The target is an acyl carrier protein from Hyphomicrobiales, possibly a single domain of it, and the binder is a nanobody; both chains are numbered sequentially from their first residue.

Target: MNDVPTVTLDAVREWMIGYVSSTLEIPREVAAPDATFDTYGLDSAEGVIMAGVIEEEFGIEIDPAVFFEDPTINGVAAVVVRLRREQTGG

Starting nanobody: QVKLQESGGGLVQPGGSLRLSCASSVPVSTFFFTGWYRQAPGKQRELVAGILSNGTTRYADSVKGRFTISRDDAKNTVFLQMNSLTTEDTAVYYCNAYRLEGGRPVSYWGQGTQVTVSS

Every structure and every binding outcome described here was computed, not measured, and any of them could be mistaken.

## Round 1: F to L at position 32, G to N at position 103

This round made two changes to the starting design, F to L at position 32 and G to N at position 103. Together they were expected to hurt binding badly, so the starting design remained the baseline. F32 sits in the first CDR, where its ring lay against the target's V30, T39 and Y40. G103, in the third CDR, only grazed the target's G41. With both changed, the model could no longer place the nanobody reliably. Leucine is greasy but lacks an aromatic ring, which may matter at position 32, though the pair cannot say which change did the damage.

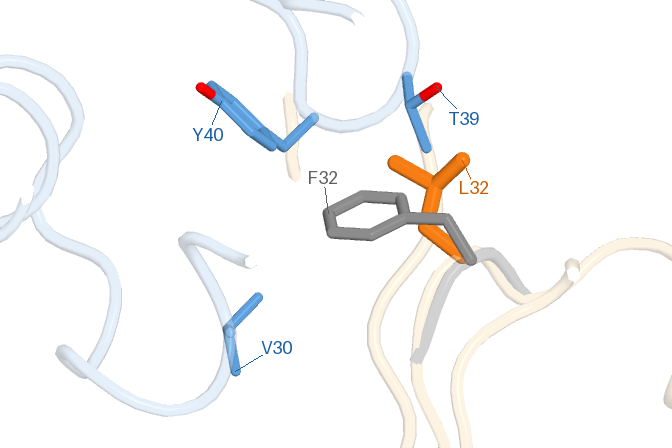
Close-up of F to L at position 32, with the old side chain in gray, the new one in orange and the target's V30, T39 and Y40 in blue, the variant laid onto the earlier design's pose. Here and below, any dashes link polar atoms that lie close in one sampled model; the discussion ignores those that don't recur across predictions.

## Round 2: S to L at position 53

The next change was S to L at position 53, in the second CDR. The modelled interface improved, and this variant became the new baseline. The contacts do not explain why. S53 had made only a glancing contact with the target's T39, and L53 made no lasting contact with the target at all. The gain is best recorded as a prediction without a visible cause, not as evidence that leucine found a greasy partner.

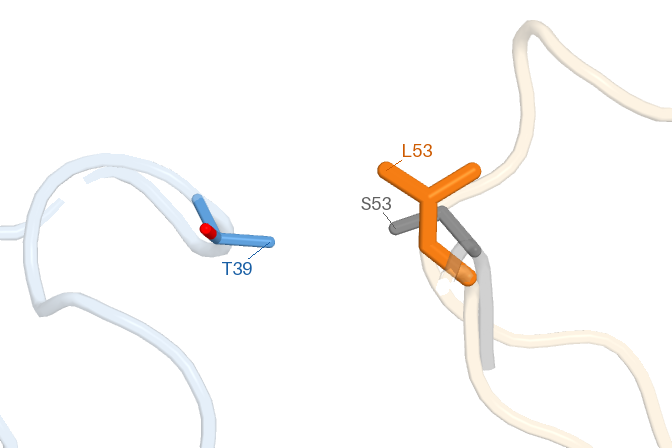
Close-up of S to L at position 53, with the target's T39.

## Round 3: F to Y at position 32

Here a single change, F to Y at position 32, was tested on the new baseline. It was expected to hurt binding severely, and the baseline stayed as it was. Phenylalanine had been resting against the target's V30, T39 and Y40; with tyrosine, the predicted placement of the nanobody became unreliable. The two side chains differ only by a hydroxyl, so the likeliest reading is that this spot does not tolerate the added polar group. Because nothing else changed, the predicted loss can be assigned to position 32.

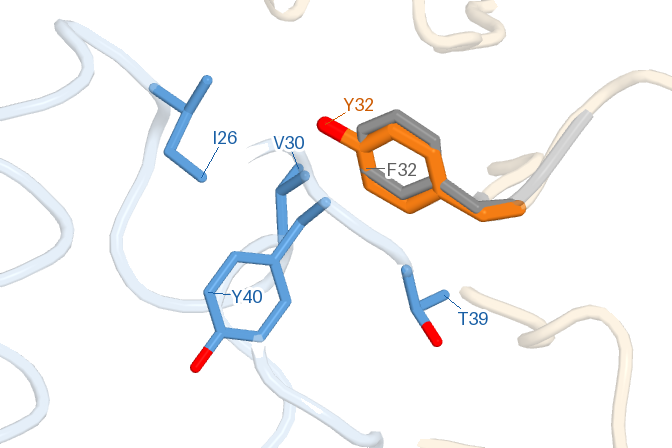
Close-up of F to Y at position 32, with the target's I26, V30, T39 and Y40, the variant laid onto the earlier design's pose.

## Round 4: F to I at position 32, N to R at position 54

Two changes came together, F to I at position 32 and N to R at position 54. The modelled interface deteriorated sharply, and the baseline was kept. In the baseline, F32 covered the target's V30, T39 and Y40, while N54, in the second CDR, hydrogen-bonded to the target's D34. In the variant the nanobody sat differently: I32 lay against G52 and E56 of the target, and R54 formed salt bridges with E55 and E56 and also touched E61. Arginine's positive charge probably favored those glutamates, but new salt bridges did not make up for the lost arrangement. Neither change can be blamed alone.

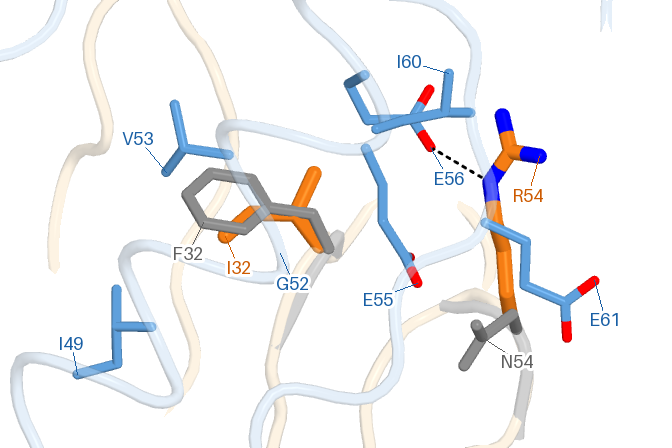
Close-up of F to I at position 32 and N to R at position 54, with the target's I49, G52, V53, E55, E56, I60 and E61, the old binder laid onto the new pose.

## Round 5: T to S at position 56

This round tried T to S at position 56, also in the second CDR. Predicted binding was essentially unchanged, and the baseline was not replaced. T56 had hydrogen-bonded to the target's D34, and S56 did the same. Both side chains carry a hydroxyl, which probably explains the even result; the methyl group that serine lacks seems to have counted for little here.

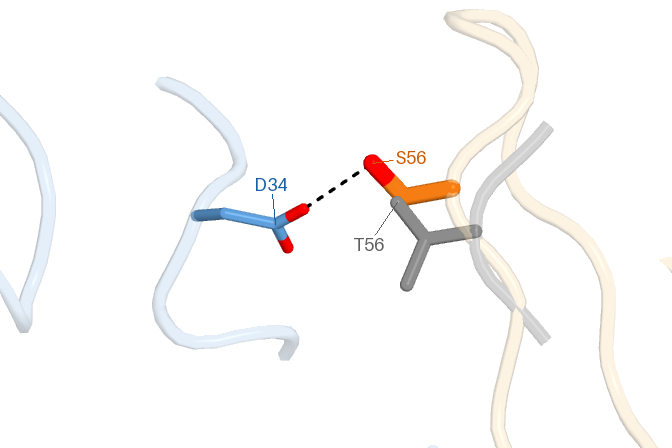
Close-up of T to S at position 56, with the target's D34.

## Round 6: T to V at position 34, L to N at position 52

The changes were T to V at position 34, in the first CDR, and L to N at position 52, in the second. The pair was expected to help, and it became the new baseline. Position 34 had no lasting contact with the target before or after. At position 52, leucine had rested against the target's A32, whereas asparagine hydrogen-bonded to D34. A polar side chain beside a charged aspartate is a plausible source of the gain, but the two changes were never separated, so valine at 34 may have contributed in a way the contacts do not show.

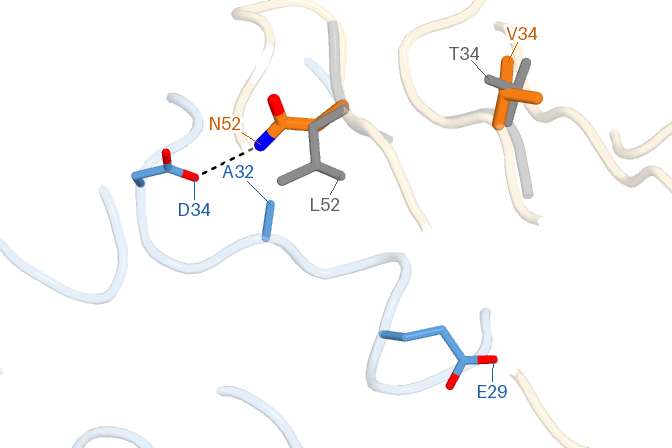
Close-up of L to N at position 52 and T to V at position 34, with the target's E29, A32 and D34.

## Round 7: F to N at position 32, Y to I at position 98

This variant combined F to N at position 32 with Y to I at position 98. Predicted binding fell steeply, and the baseline held. F32 had covered the target's V30, T39 and Y40. Y98, in the third CDR, had lain across I26, P27 and V30. Neither replacement could be placed with any certainty. Asparagine is polar and isoleucine is not aromatic, so both aromatic contacts were given up at once, and the result cannot be divided between them.

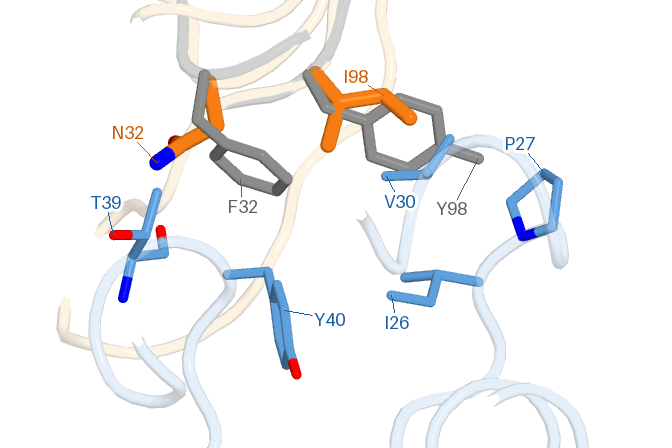
Close-up of F to N at position 32 and Y to I at position 98, with the target's I26, P27, V30, T39 and Y40, the variant laid onto the earlier design's pose.

## Round 8: F to Y at position 32, R to K at position 58

F to Y at position 32 returned, this time with R to K at position 58. The combination was expected to hurt binding a great deal, leaving the baseline in place. R58, in the second CDR, had lain along the target's E29 and used its side chain to hydrogen-bond to that residue's backbone. In the variant neither position had a dependable placement. Tyrosine at 32 had already been costly by itself, which may be enough to account for the loss. Lysine keeps the positive charge, and its own effect remains unknown.

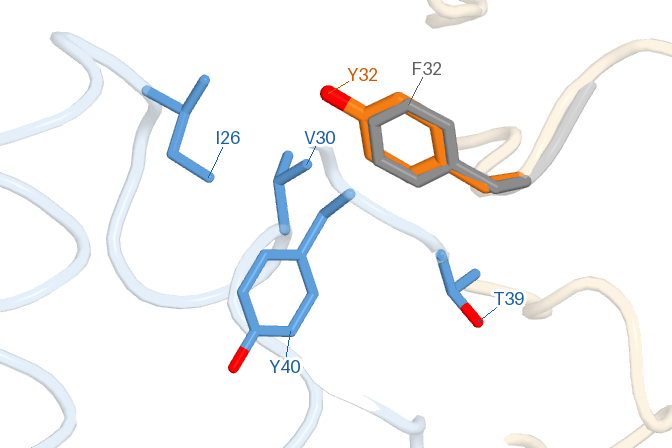
Close-up of F to Y at position 32, with the target's I26, V30, T39 and Y40, the variant laid onto the earlier design's pose.

## Round 9: F to I at position 33, Y to L at position 98

Two aromatic residues were replaced, with F to I at position 33 and Y to L at position 98. The modelled interface became far worse, and the baseline did not move. F33, in the first CDR, had touched the target's E29 and V30, while Y98 had covered I26, P27 and V30. The variant's placement could not be trusted. Both new side chains are greasy but not aromatic, which suggests that hydrophobic character alone is not enough across this pair of positions.

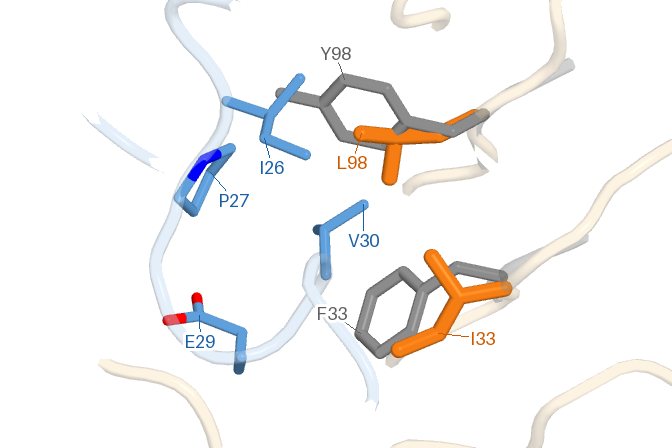
Close-up of Y to L at position 98 and F to I at position 33, with the target's I26, P27, E29 and V30, the variant laid onto the earlier design's pose.

## Round 10: R to N at position 58, Y to I at position 98

Next came R to N at position 58 together with Y to I at position 98. Binding was predicted to suffer heavily, so the baseline was retained. The first change removed the positive charge that had sat beside the target's E29; the second removed the ring that had lain over I26, P27 and V30. No reliable arrangement remained. Either loss could plausibly matter, and this variant does not separate them.

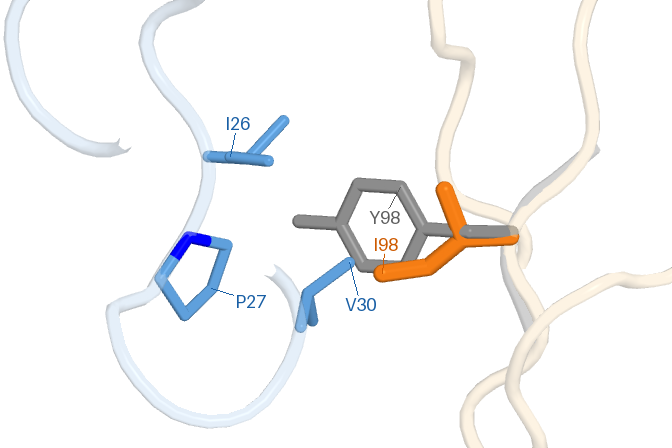
Close-up of Y to I at position 98, with the target's I26, P27 and V30, the variant laid onto the earlier design's pose.

## Round 11: Y to T at position 98

Position 98 was now changed alone, from Y to T. The change was expected to hurt binding greatly, and the baseline survived. Tyrosine had covered the target's I26, P27 and V30; with threonine, the nanobody's placement was no longer dependable. Threonine keeps a hydroxyl but is much smaller and has no ring, so the lost aromatic surface is the probable cause. This round ties a large predicted loss to position 98 itself.

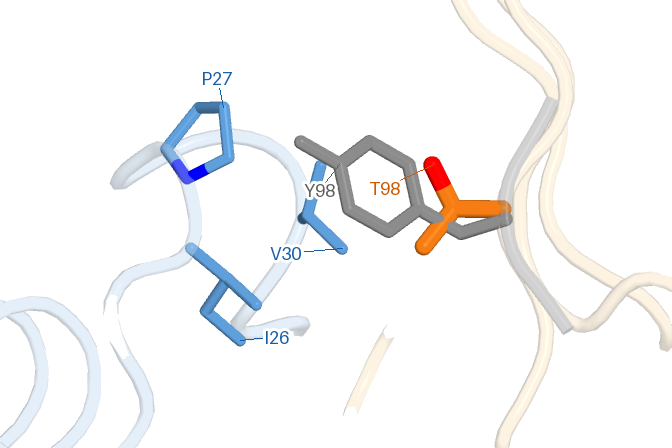
Close-up of Y to T at position 98, with the target's I26, P27 and V30, the variant laid onto the earlier design's pose.

## Round 12: P to W at position 105

The single change here was P to W at position 105, in the third CDR. Predicted binding dropped sharply, and the baseline was unchanged. P105 had made a small contact with the target's I26, and the model could not settle on a placement with tryptophan there. Tryptophan is greasy and aromatic but far larger than proline, so its bulk was probably too much for this position.

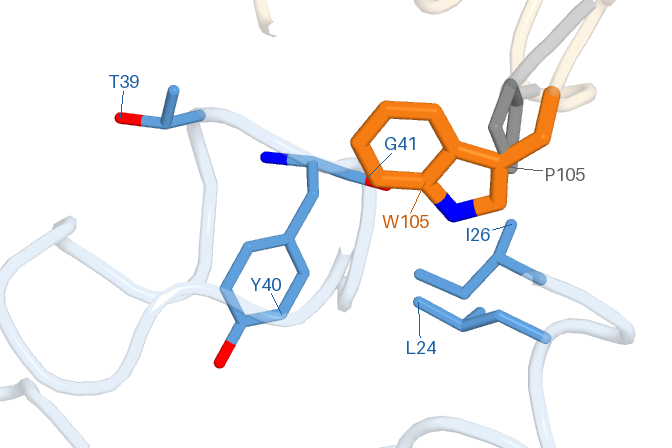
Close-up of P to W at position 105, with the target's L24, I26, T39, Y40 and G41, the variant laid onto the earlier design's pose.

## Round 13: N to D at position 54, T to S at position 56

This round paired N to D at position 54 with T to S at position 56. Binding was predicted to stay about level, and the baseline was kept. N54 and T56 had both hydrogen-bonded to the target's D34, and both bonds disappeared in the variant. Aspartate would bring a negative charge towards another one, which may explain the lost contact at 54. Why the loss cost so little is less clear; the baseline's N52 also bonded to D34 and may have compensated.

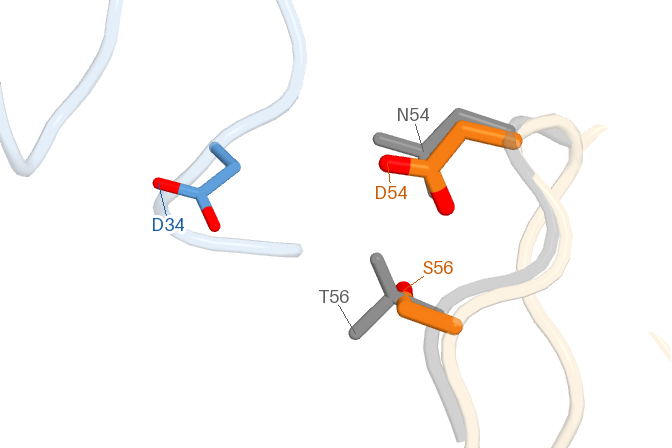
Close-up of T to S at position 56 and N to D at position 54, with the target's D34.

## Round 14: V to I at position 28

V to I at position 28, in the first CDR, was tested alone. It made no real difference to predicted binding, and the baseline stood. Neither side chain had a lasting contact with the target. Both are greasy and similar in size, so a neutral result is unsurprising.

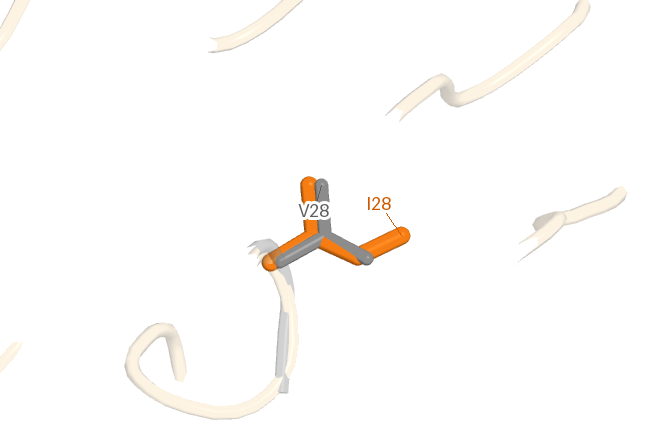
Close-up of V to I at position 28, with no target residue close enough to be drawn.

## Round 15: F to L at position 32, L to Y at position 100

F to L at position 32 was combined with L to Y at position 100. The modelled interface deteriorated badly, and the baseline remained. L100, in the third CDR, had rested against the target's Y40 and G41, next to the surface covered by F32. With both changed, no trustworthy placement emerged. Losing the ring at 32 is a likely contributor, while the effect of the larger, more polar tyrosine at 100 cannot be judged from this pair.

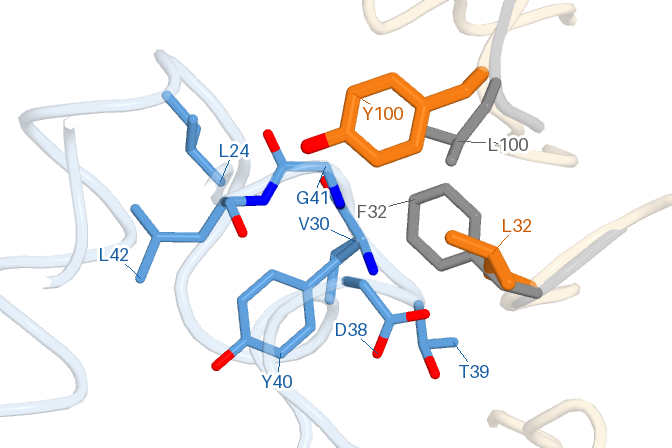
Close-up of L to Y at position 100 and F to L at position 32, with the target's L24, V30, D38, T39, Y40, G41 and L42, the variant laid onto the earlier design's pose.

## Round 16: N to Y at position 52, L to S at position 53

Two neighbors in the second CDR changed, N to Y at position 52 and L to S at position 53. The pair was expected to help, and it became the new baseline. N52 had hydrogen-bonded to the target's D34. Y52 instead used its side chain to hydrogen-bond to the backbone of E29, and it also lay against A32. S53 regained a faint touch on T39, while F33 lost its contact with E29. Tyrosine offers both a ring and a hydroxyl, which probably suits this spot, although the change at 53 came with it and may share the credit.

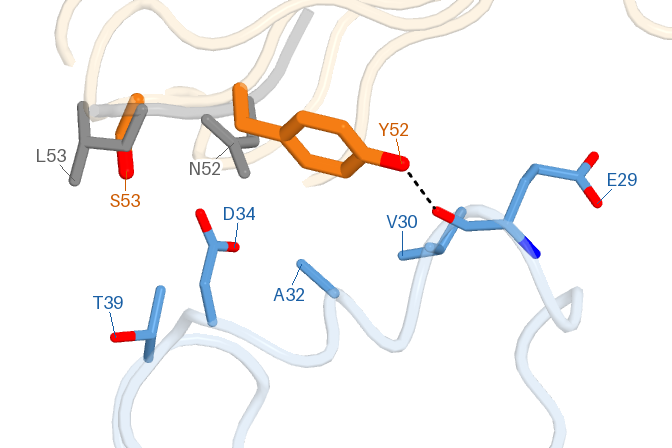
Close-up of N to Y at position 52 and L to S at position 53, with the target's E29, V30, A32, D34 and T39.

## Round 17: F to Y at position 32, L to P at position 100

This variant carried F to Y at position 32 and L to P at position 100. It was expected to be much the weaker binder, so the baseline was not replaced. F32 had covered the target's V30, T39 and Y40, and L100 had touched Y40 and G41. Neither new residue had a dependable position. Tyrosine's added polarity at 32 is again a likely factor; proline's share is unknown.

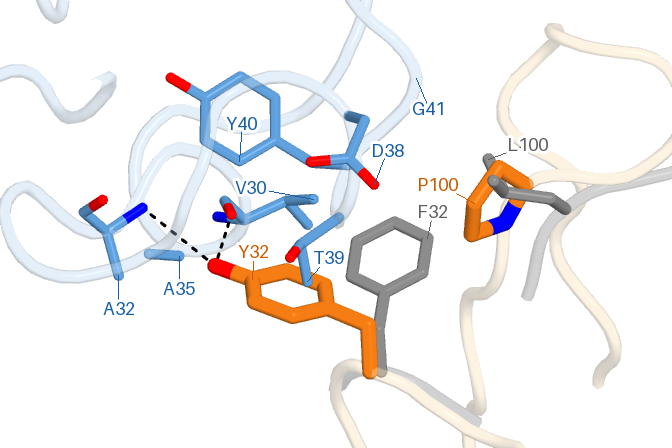
Close-up of F to Y at position 32 and L to P at position 100, with the target's V30, A32, A35, D38, T39, Y40 and G41.

## Round 18: Y to F at position 52, P to K at position 105

The changes were Y to F at position 52 and P to K at position 105. Predicted binding worsened dramatically, and the baseline stayed. Y52 had bonded to the backbone of the target's E29 and rested against A32, while P105 had touched I26. The variant could not be placed reliably. Phenylalanine lacks the hydroxyl needed for that bond, and lysine puts a charge beside a greasy isoleucine; either could have hurt, and the pair leaves the question open.

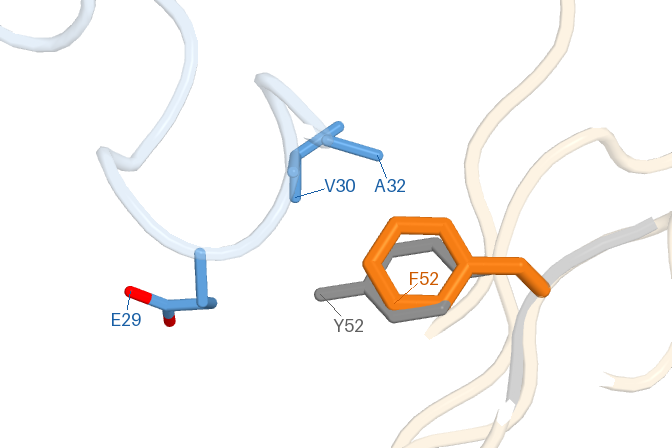
Close-up of Y to F at position 52, with the target's E29, V30 and A32, the variant laid onto the earlier design's pose.

## What this target wants from a binder

The best design was the one from round 16, and its predicted binding was far better than the starting design's. Because position 53 had returned to serine, it differs from the start at only two positions, with V at 34 and Y at 52.

Final design: QVKLQESGGGLVQPGGSLRLSCASSVPVSTFFFVGWYRQAPGKQRELVAGIYSNGTTRYADSVKGRFTISRDDAKNTVFLQMNSLTTEDTAVYYCNAYRLEGGRPVSYWGQGTQVTVSS

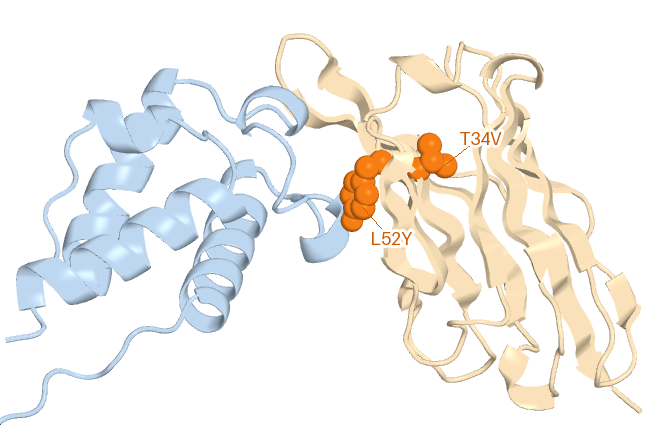
The whole final complex, with the target in pale blue, the binder in pale orange and the side chains that differ from the start shown as orange spheres.

The predictions favor an aromatic core on the nanobody. Position 32 wants phenylalanine, set against the target's V30, T39 and Y40: tyrosine failed there alone, and leucine, isoleucine and asparagine failed in combinations. Position 98 wants a large aromatic such as tyrosine over I26, P27 and V30; threonine failed alone, and isoleucine and leucine failed alongside other changes. F33 also touches V30, but it was never tested alone.

At position 52, tyrosine looks best because it can reach both A32 and the backbone of E29. Asparagine there also appeared in an improved design, and both gains came with a second change. Nearby, R58 lies against E29, and keeping it is the cautious choice, since both replacements were tested only in pairs. Around D34, small polar residues at 54 and 56 are suitable, but their individual hydrogen bonds seem dispensable.

Position 105 favors a compact residue beside I26. Tryptophan should be avoided, and lysine is doubtful. L100 fits against Y40 and G41, though its replacements were never isolated. At position 53 both serine and leucine appeared in improved designs, so no firm preference emerges. Finally, the arginine at 54 is a caution: it gained salt bridges in a different pose, and the predicted binding was still much worse.